# A nanobody on a mixed strand of a bacterial dehydratase

## The problem this site poses

The target is a bacterial 4a-hydroxytetrahydrobiopterin dehydratase, and the binder is a nanobody. The surface in question centres on a target strand where positively charged, polar and greasy side chains sit close together. A binder has to answer the charges without burying unpaired ones against the greasy parts, and it can also hydrogen-bond to the strand's backbone. The structures and the outcomes below were all computed by models; none was measured in a laboratory.

Target sequence: MWTEENNRLRRTFVFKDFQEAFAFMTRVAFLAEAQNHHPNWSNVYNQVTIELTTHDAGNIVTEKDRKLAQSIDQLIP

Starting nanobody: QVQLVESGGGLVQAGDSLRLSCAASGRISSDFIVAWFRQAPGKEREFVAAINLSNGYTYYADSVRGRFTISKDNAKNTVNLRMNSLKSEDTAIYYCAAQEIVRPISVEDPDDYKYWGQGTQVTVSS

Structure prediction before any mutation:
């Protein structure tokens, strides 16, 4: 579930280990590039935090953010 | 099987501090994530804070960052939530939840947690 606060969507995922977190990030990177919409995100070991906002719309949440969020959700079974 | 019991709720005034505790019976190991959620009347449960027991890393909702602190007390084997600078908006039933990290976990998603306590009421009066 994505939280919407301070004009951004945010979700944090925790994986079993770094290898699983990195694989997930790689899949997200391909989705982001295909949609030409990229997250502000961070990774520490087995955790990935993803924040989505649309910079050129004034740093607010738009349908671009919601579309990428939905695609990311589909990566998690 | 894991059972979770929350304690420490009550009635306080705005600006006060309160400390909630979550005690676990059963098998809680270092491969669990433990979280606090809260639910105000008429609203859905919302994420408050979580701690990854394997590495001690913590997570906070923006609405509580800087005011609330989640921590593990190894001596008492509890996960605690220290709530400072309480506001009327913090009024809710607070639930402790736990999940084994054997699959990807969405930290903020209550549906990703298998084990739940019964909740403790926190009421902040103005």
């Amino acid at each position: 579930m994505w939280t919407e606060e301070n004009n951004r969507l945010r979700r944090t995922f925790v994986f079993k280990d770094f290898q699983e977190a990195f694989a997930f990030m790689t899949r997200v990177a391909f989705l982001a590039e295909a949609q030409n919409h990229h997250p502000n995100w961070s990774n520490v070991y087995n955790q990935v935090t993803i924040e989505l906002t649309t910079h050129d719309a004034g740093n607010i949440v738009t349908e671009k953010d919601r579309k990428l969020a939905q695609s990311i959700d589909q990566l998690i079974p | 099987q894991v059972q979770l019991v929350e304690s420490g709720g009550g009635l306080v005034q705005a600006g006060d501090s309160l400390r909630l505790s979550c005690a676990a019976s059963g098998r809680i190991s270092s491969d669990f994530i433990v979280a606090w959620f809260r639910q105000a009347p008429g609203k859905e449960r919302e994420f408050v804070a979580a701690i990854n027991l394997s590495n001690g890393y913590t997570y906070y909702a923006d609405s509580v960052r800087g005011r609330f602190t989640i921590s593990k007390d190894n001596a008492k084997n509890t996960v605690n939530l220290r709530m400072n600078s309480l506001k009327s908006e913090d009024t809710a039933i607070y639930y402790c939840a736990a999940q084994e990290i054997v699959r990807p976990i969405s930290v903020e998603d209550p549906d990703d947690y298998k084990y739940w306590g019964q909740g403790t009421q926190v009421t902040v009066s103005s």

Residues are numbered sequentially along each chain. In the starting model, the binder's CDR3 ran along the target strand from Arg11 to Phe15, with backbone-to-backbone hydrogen bonds from Ile105 to the target's Val14 and from Val107 to its Thr12. CDR2 covered the target's Thr12 and Gln47. The binder's Asp62, in the framework, formed a salt bridge with the target's Arg10. This design was the first template.

## CDR3 along the target strand

Trial 1 joined two CDR3 mutations, I105V/E108H. Predicted affinity was essentially unchanged, and the template stayed as it was. Val105 kept the backbone hydrogen bond to the target's Val14. Glu108 had hydrogen-bonded to Thr12 and packed against Thr3, Arg11 and Thr12, whereas His108 made only slight contact with Thr3. The contacts do not show why losing so much cost so little.

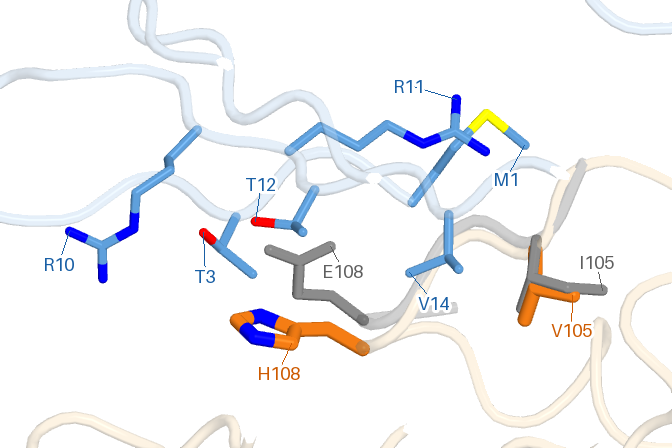
The I105V/E108H mutations, with the old side chains in gray, the new ones in orange, and target residues including Thr3, Arg11, Thr12 and Val14 in blue. Dashes in these pictures mark polar contacts in a single prediction; the description keeps to bonds found in a majority of the models.

Trial 2 combined N52Q in CDR2 with R103Y/I105V in CDR3. Predicted affinity fell sharply, so the template was kept. Asn52 had lightly touched the target's Val14 and Asn46, and Arg103 had lightly touched Val14. The model gave no reliable placement for the variant, leaving its new contacts unknown and the three mutations inseparable here.

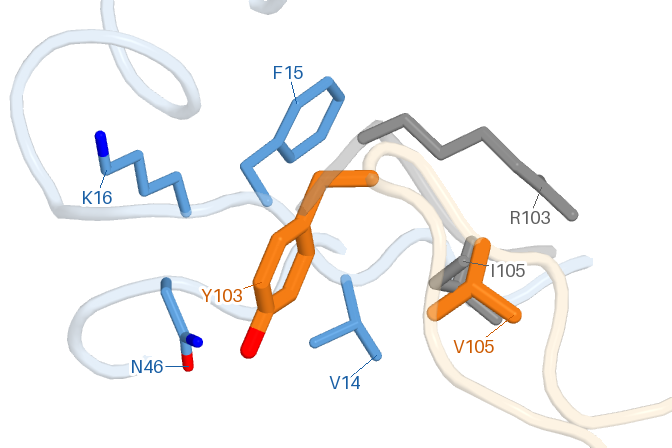
The I105V and R103Y mutations near the target's Val14, Phe15, Lys16 and Asn46.

Trial 3 tested R103Y by itself. Again predicted affinity fell far below that of the template, which was retained. In this background, then, the single change from a charged to an aromatic side chain was enough for a large loss. Arg103 had made only a glancing contact with the target's Val14, and the variant's interface was not modelled with confidence, so the contacts offer no explanation.

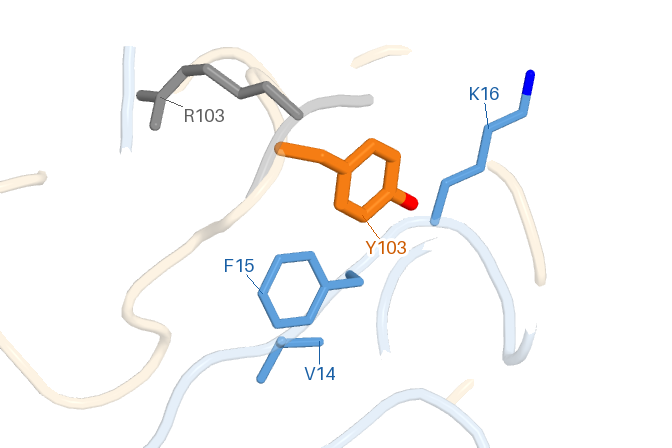
The R103Y mutation near the target's Val14, Phe15 and Lys16.

## CDR2 and the greasy contacts of CDR3

Trial 4 paired Y57R in CDR2 with I101R in CDR3. Predicted affinity dropped steeply, and the template did not change. Tyr57 had packed on the target's Gln47, and Ile101 on its Val14. A likely reason for the loss is that arginine at 101 set a positive charge against a greasy valine, though the pair was never split and the new interface could not be placed reliably.

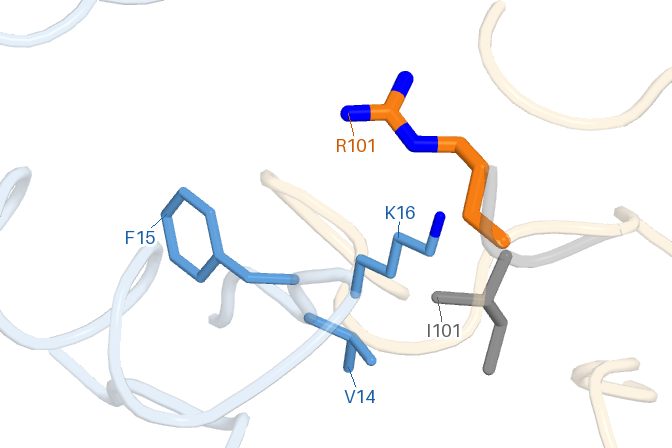
The I101R mutation, laid onto the earlier design's pose, near the target's Val14, Phe15 and Lys16.

Trial 5 brought together Y57F and P104K. Predicted affinity fell, plainly but less drastically, and the template was kept. Pro104 had packed on the target's Phe15 and Ile76. Lysine's charge probably suits that greasy pair poorly. Y57F removes only a hydroxyl from a ring that had packed on Gln47, but its share of the loss cannot be separated, and the variant's contacts were not reliably modelled.

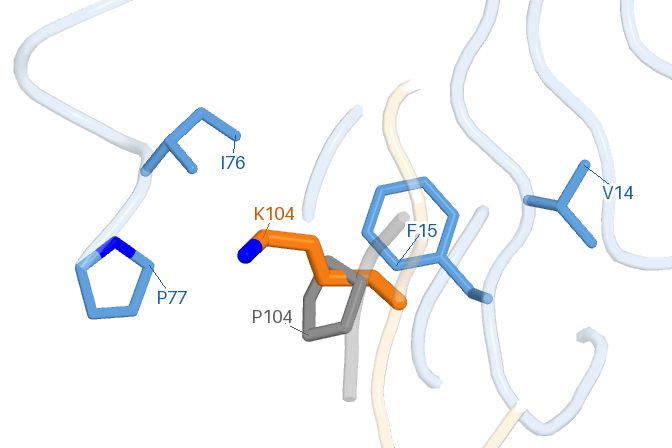
The P104K mutation near the target's Val14, Phe15, Ile76 and Pro77.

## The middle of CDR3

Trial 6 was I105V alone. Predicted affinity held steady, and the template remained in place. The binder's residue 105 met the target's Val14 through a backbone-to-backbone hydrogen bond before and after the mutation. That probably explains the tolerance: the contact does not depend on which of these two aliphatic side chains is present.

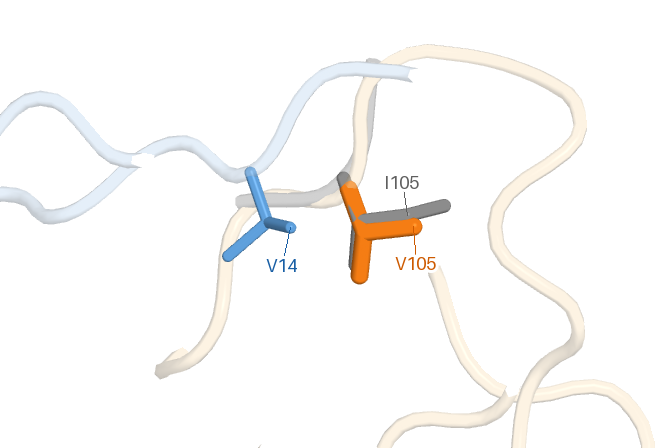
The I105V mutation beside the target's Val14.

Trial 7, S106A, also left predicted affinity about where it was, with no change of template. Ser106 had hydrogen-bonded to the target's Arg11 and packed on its Phe13. Ala106 gave up the hydrogen bond but packed on both residues. The retained packing may have made up for the lost polar contact.

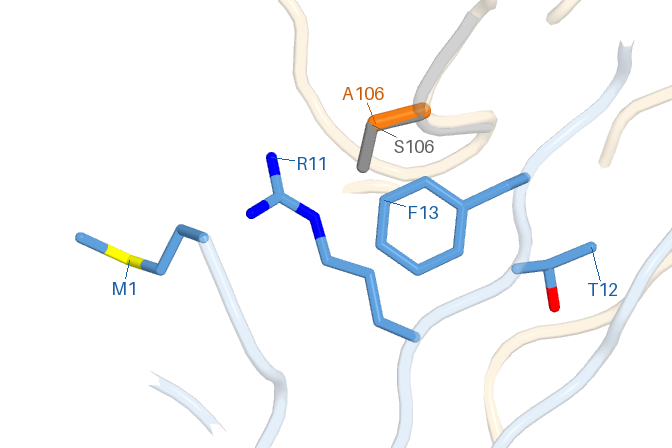
The S106A mutation near the target's Met1, Arg11, Thr12 and Phe13.

## Asn46, Val14 and the reach of CDR2

Trial 8 joined N52M in CDR2 to I101D in CDR3. Predicted affinity fell heavily, and the template was unchanged. Asn52 had only brushed the target's Val14 and Asn46, while Ile101 had packed on Val14. Aspartate at 101 would replace a greasy contact with a negative charge, a plausible source of the loss. Neither mutation was isolated, and no dependable interface was modelled.

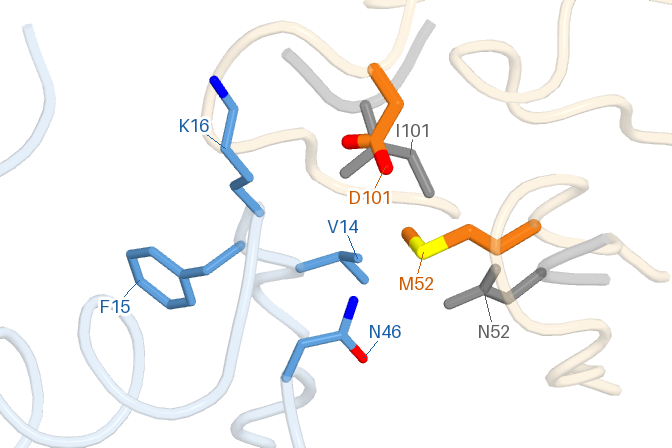
The N52M and I101D mutations near the target's Val14, Phe15, Lys16 and Asn46.

Trial 9 combined Y57T with E108Y. The result was another large fall in predicted affinity, and the template stayed. Y57T removed an aromatic ring that had packed on the target's Gln47. E108Y removed the negative charge near Arg11 and the side chain that had hydrogen-bonded to Thr12. Yet E108H had given up those hydrogen bonds in a pair that held level, so their loss alone is not a sufficient explanation. The variant's own contacts remained uncertain.

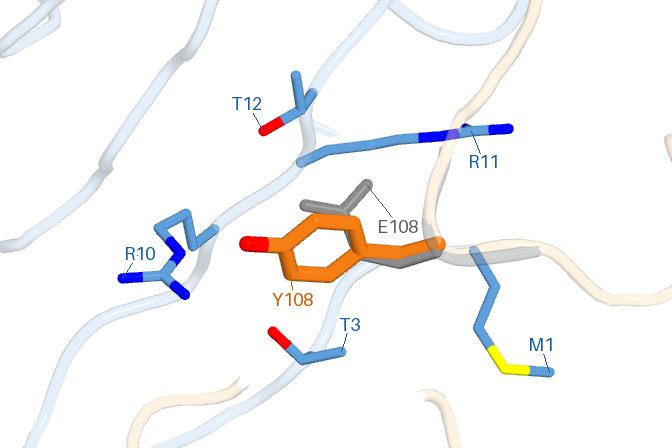
The E108Y mutation, laid onto the earlier design's pose, near the target's Met1, Thr3, Arg10, Arg11 and Thr12.

Trial 10 was N52D/I105V. Predicted affinity rose, and this design became the new template, carrying Asp52 and Val105. Where Asn52 had barely met the target's Asn46, Asp52 hydrogen-bonded to it, as did the binder's Asn55. Tyr59 gained packing on Val14 but lost its hydrogen bond to Gln47, and Asp62 lost its contacts with Glu5. Because I105V alone had been neutral in the same background, the gain probably came from N52D, perhaps through the new polar contact.

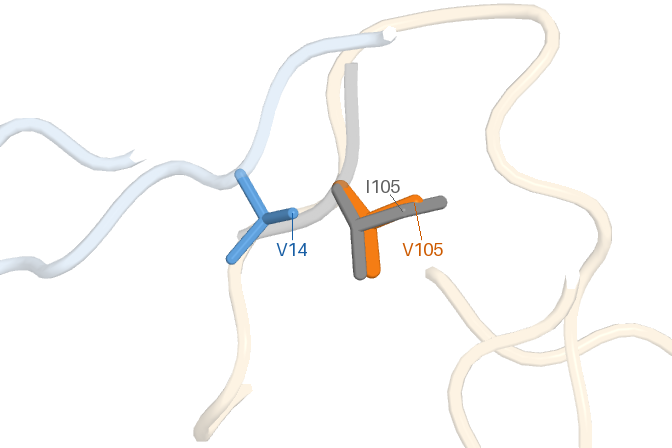
The I105V mutation beside the target's Val14.

## The Arg11 end of CDR3

Trial 11 changed one residue, D109I. Predicted affinity fell sharply, and the template with Asp52 and Val105 was kept. Asp109 had formed a salt bridge with the target's Arg11, and its side chain had hydrogen-bonded to the backbone of Met1. Isoleucine can do neither, which probably accounts for much of the loss, although the new interface was not modelled reliably.

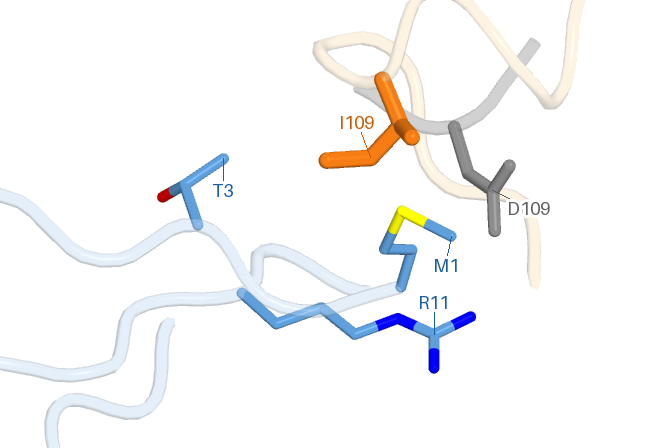
The D109I mutation near the target's Met1, Thr3 and Arg11.

## The patch around Phe15

Trial 12 paired P104V with S106A. Predicted affinity rose, and both mutations entered the template. Pro104 had packed on the target's Phe15 and Ile76; Val104 reached Phe13 and Pro77 as well. Ala106 packed on Phe13 in place of serine's hydrogen bond to Arg11. Elsewhere, the binder's Asp31 formed a salt bridge with Lys16, and Arg103 formed one with Glu20 plus a backbone-to-backbone hydrogen bond with Lys16. S106A had been neutral alone in the starting design, which hints that P104V mattered more, but the background had since changed.

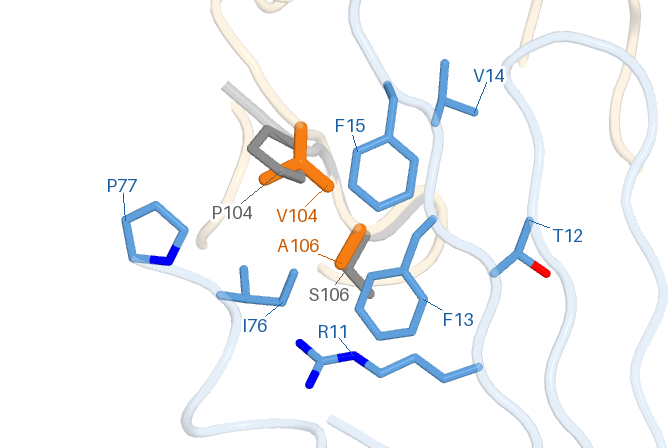
The P104V and S106A mutations near the target's Arg11, Phe13, Phe15, Ile76 and Pro77.

Trial 13 combined D52Q in CDR2 with V102T/R103Y in CDR3. Predicted affinity rose again, and all three mutations were carried forward. Gln52 kept the hydrogen bond to the target's Asn46 and added packing on Val14. Thr102, like Val102, only grazed Lys16. Tyr103 lost arginine's salt bridge with Glu20 but packed on Phe15, Glu20 and Pro77, keeping the backbone hydrogen bond to Lys16. An aromatic ring is a reasonable match for Phe15 and Pro77. Still, R103Y had failed alone in the starting background, so its effect seems to depend on its surroundings, and the three mutations cannot be credited separately.

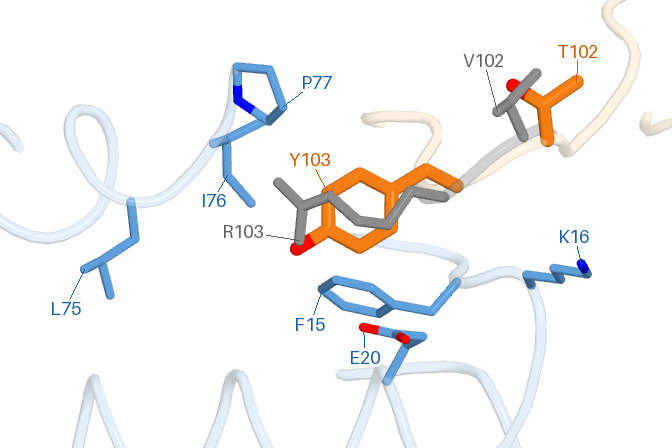
The R103Y and V102T mutations near the target's Phe15, Lys16, Glu20, Ile76 and Pro77.

## CDR2 over Thr12 and Gln47

Trial 14 was the single mutation Y59V. Predicted affinity rose, and Val59 joined the template. Tyr59 had packed on the target's Thr12, Val14 and Gln47 and hydrogen-bonded to Gln47; Val59 packed only on Thr12. Its neighbours made new contacts, however: Gln52 and the backbone of Thr58 hydrogen-bonded to Gln47, and Asn55 to Asn46. The smaller side chain may have left room for these polar contacts.

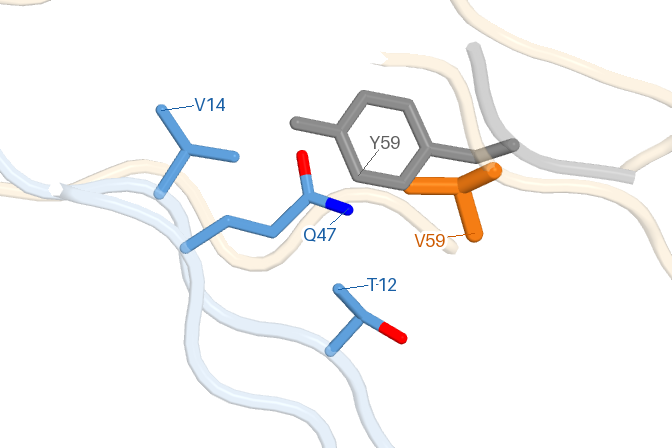
The Y59V mutation near the target's Thr12, Val14 and Gln47.

## Phe13, Phe15 and the shape of the greasy contact

Trial 15 tested V104N alone. Predicted affinity fell sharply, and the template kept Val104. Asn104 still packed on the target's Phe15 and Ile76 but no longer on Phe13, and the binder's Tyr103 lost its packing on Phe15. New packing on Val14 by the binder's Ile33 and Val105 did not offset this. A polar amide is probably a poor fit for such a greasy patch.

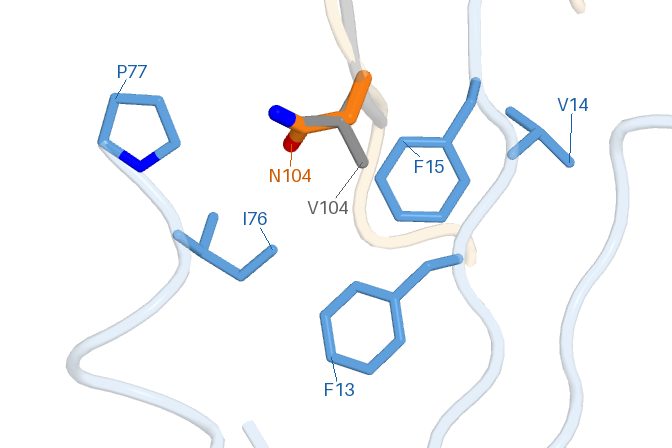
The V104N mutation near the target's Phe13, Val14, Phe15, Ile76 and Pro77.

Trial 16 joined three CDR3 mutations, Y103F/V107Y/E108I. Predicted affinity fell a long way, with the template unchanged. Val107 had packed on the target's Thr12 and Val14, and Glu108 had hydrogen-bonded to Thr12 and packed on Arg11. Isoleucine cannot replace those side-chain hydrogen bonds, a possible contribution to the loss. With no trustworthy model of the variant, the three effects cannot be told apart.

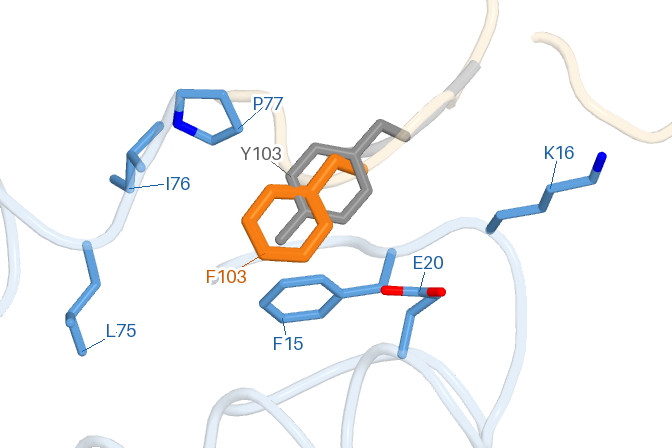
The Y103F mutation near the target's Phe15, Lys16, Glu20, Ile76 and Pro77.

Trial 17 combined I33F in CDR1 with I101L/V104L in CDR3. Predicted affinity dropped far below that of the template, which again stayed. Phe33 packed on the target's Val14, Leu101 added Lys16 to its contacts with Val14 and Phe15, and Leu104 kept Val104's contacts. Against that, the binder's Asn55 lost its hydrogen bond to Asn46, and Tyr103 its packing on Phe15. These changes look too modest to explain so large a fall.

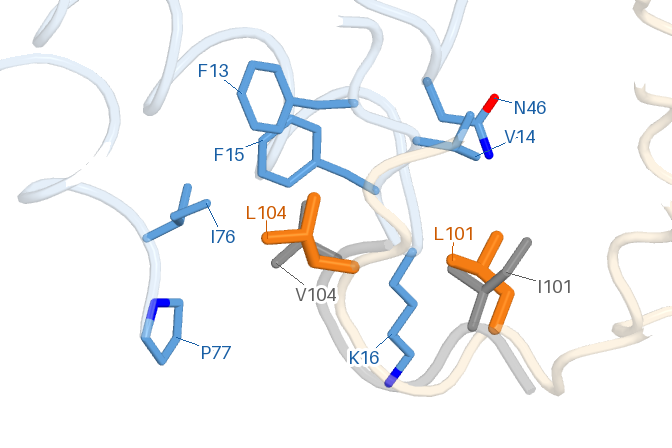
The V104L and I101L mutations near the target's Phe13, Val14, Phe15, Lys16 and Ile76.

## The resulting interface

The best design was the one reached with Y59V. It differs from the starting nanobody by N52Q/Y59V/V102T/R103Y/P104V/I105V/S106A, and its predicted affinity is far higher. Its interface was modelled with confidence.

Final nanobody: QVQLVESGGGLVQAGDSLRLSCAASGRISSDFIVAWFRQAPGKEREFVAAIQLSNGYTVYADSVRGRFTISKDNAKNTVNLRMNSLKSEDTAIYYCAAQEITYVVAVEDPDDYKYWGQGTQVTVSS

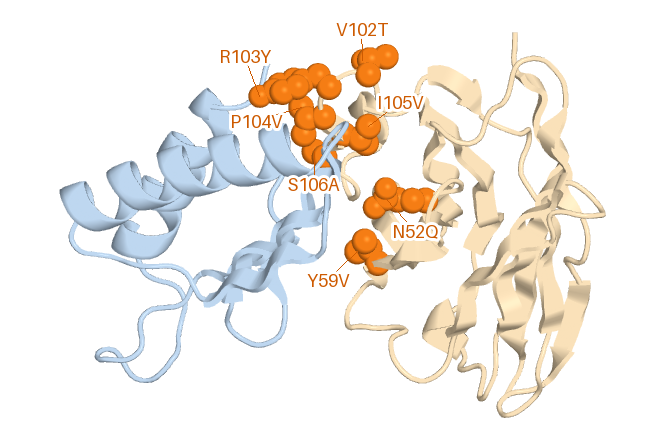
The whole final complex, with the target in pale blue, the binder in pale orange, and the side chains that differ from the start as orange spheres.

## What this target wants from a binder

The predictions favor a CDR3 that follows the target strand, with backbone hydrogen bonds from binder residues 103, 105 and 107 to Lys16, Val14 and Thr12. At 105, valine and isoleucine served equally well when compared directly.

Facing Phe13, Phe15 and Ile76, position 104 favors a compact aliphatic side chain such as valine. Asparagine failed there alone; lysine and leucine appeared only in losing combinations. Isoleucine at 101 is the safe choice beside Val14, since arginine, aspartate and leucine all came in losing combinations, none tested alone. Alanine is acceptable at 106. Tyrosine at 103 can pack on Phe15 and Pro77, but only the later background accommodated it.

Charge belongs at the Arg11 end, where Asp109 is the best-supported requirement. Glu108 is worth keeping, with less certainty: histidine was tolerated in a pair, while tyrosine and isoleucine appeared in losing combinations. Asp62 faces Arg10 in both the first and final models, but was never varied.

In CDR2, position 52 favors a polar side chain that reaches Asn46, as aspartate and glutamine did in the successful designs. Valine at 59 outperformed tyrosine, a reminder that a smaller residue with fewer contacts of its own can still be the better choice. Tyr57 is best left alone, although its replacements were never tested singly.

The main things to avoid are polar or charged side chains against the Phe13 and Phe15 patch, loss of the negative charge facing Arg11, and the assumption that any greasy residue will fit where another does.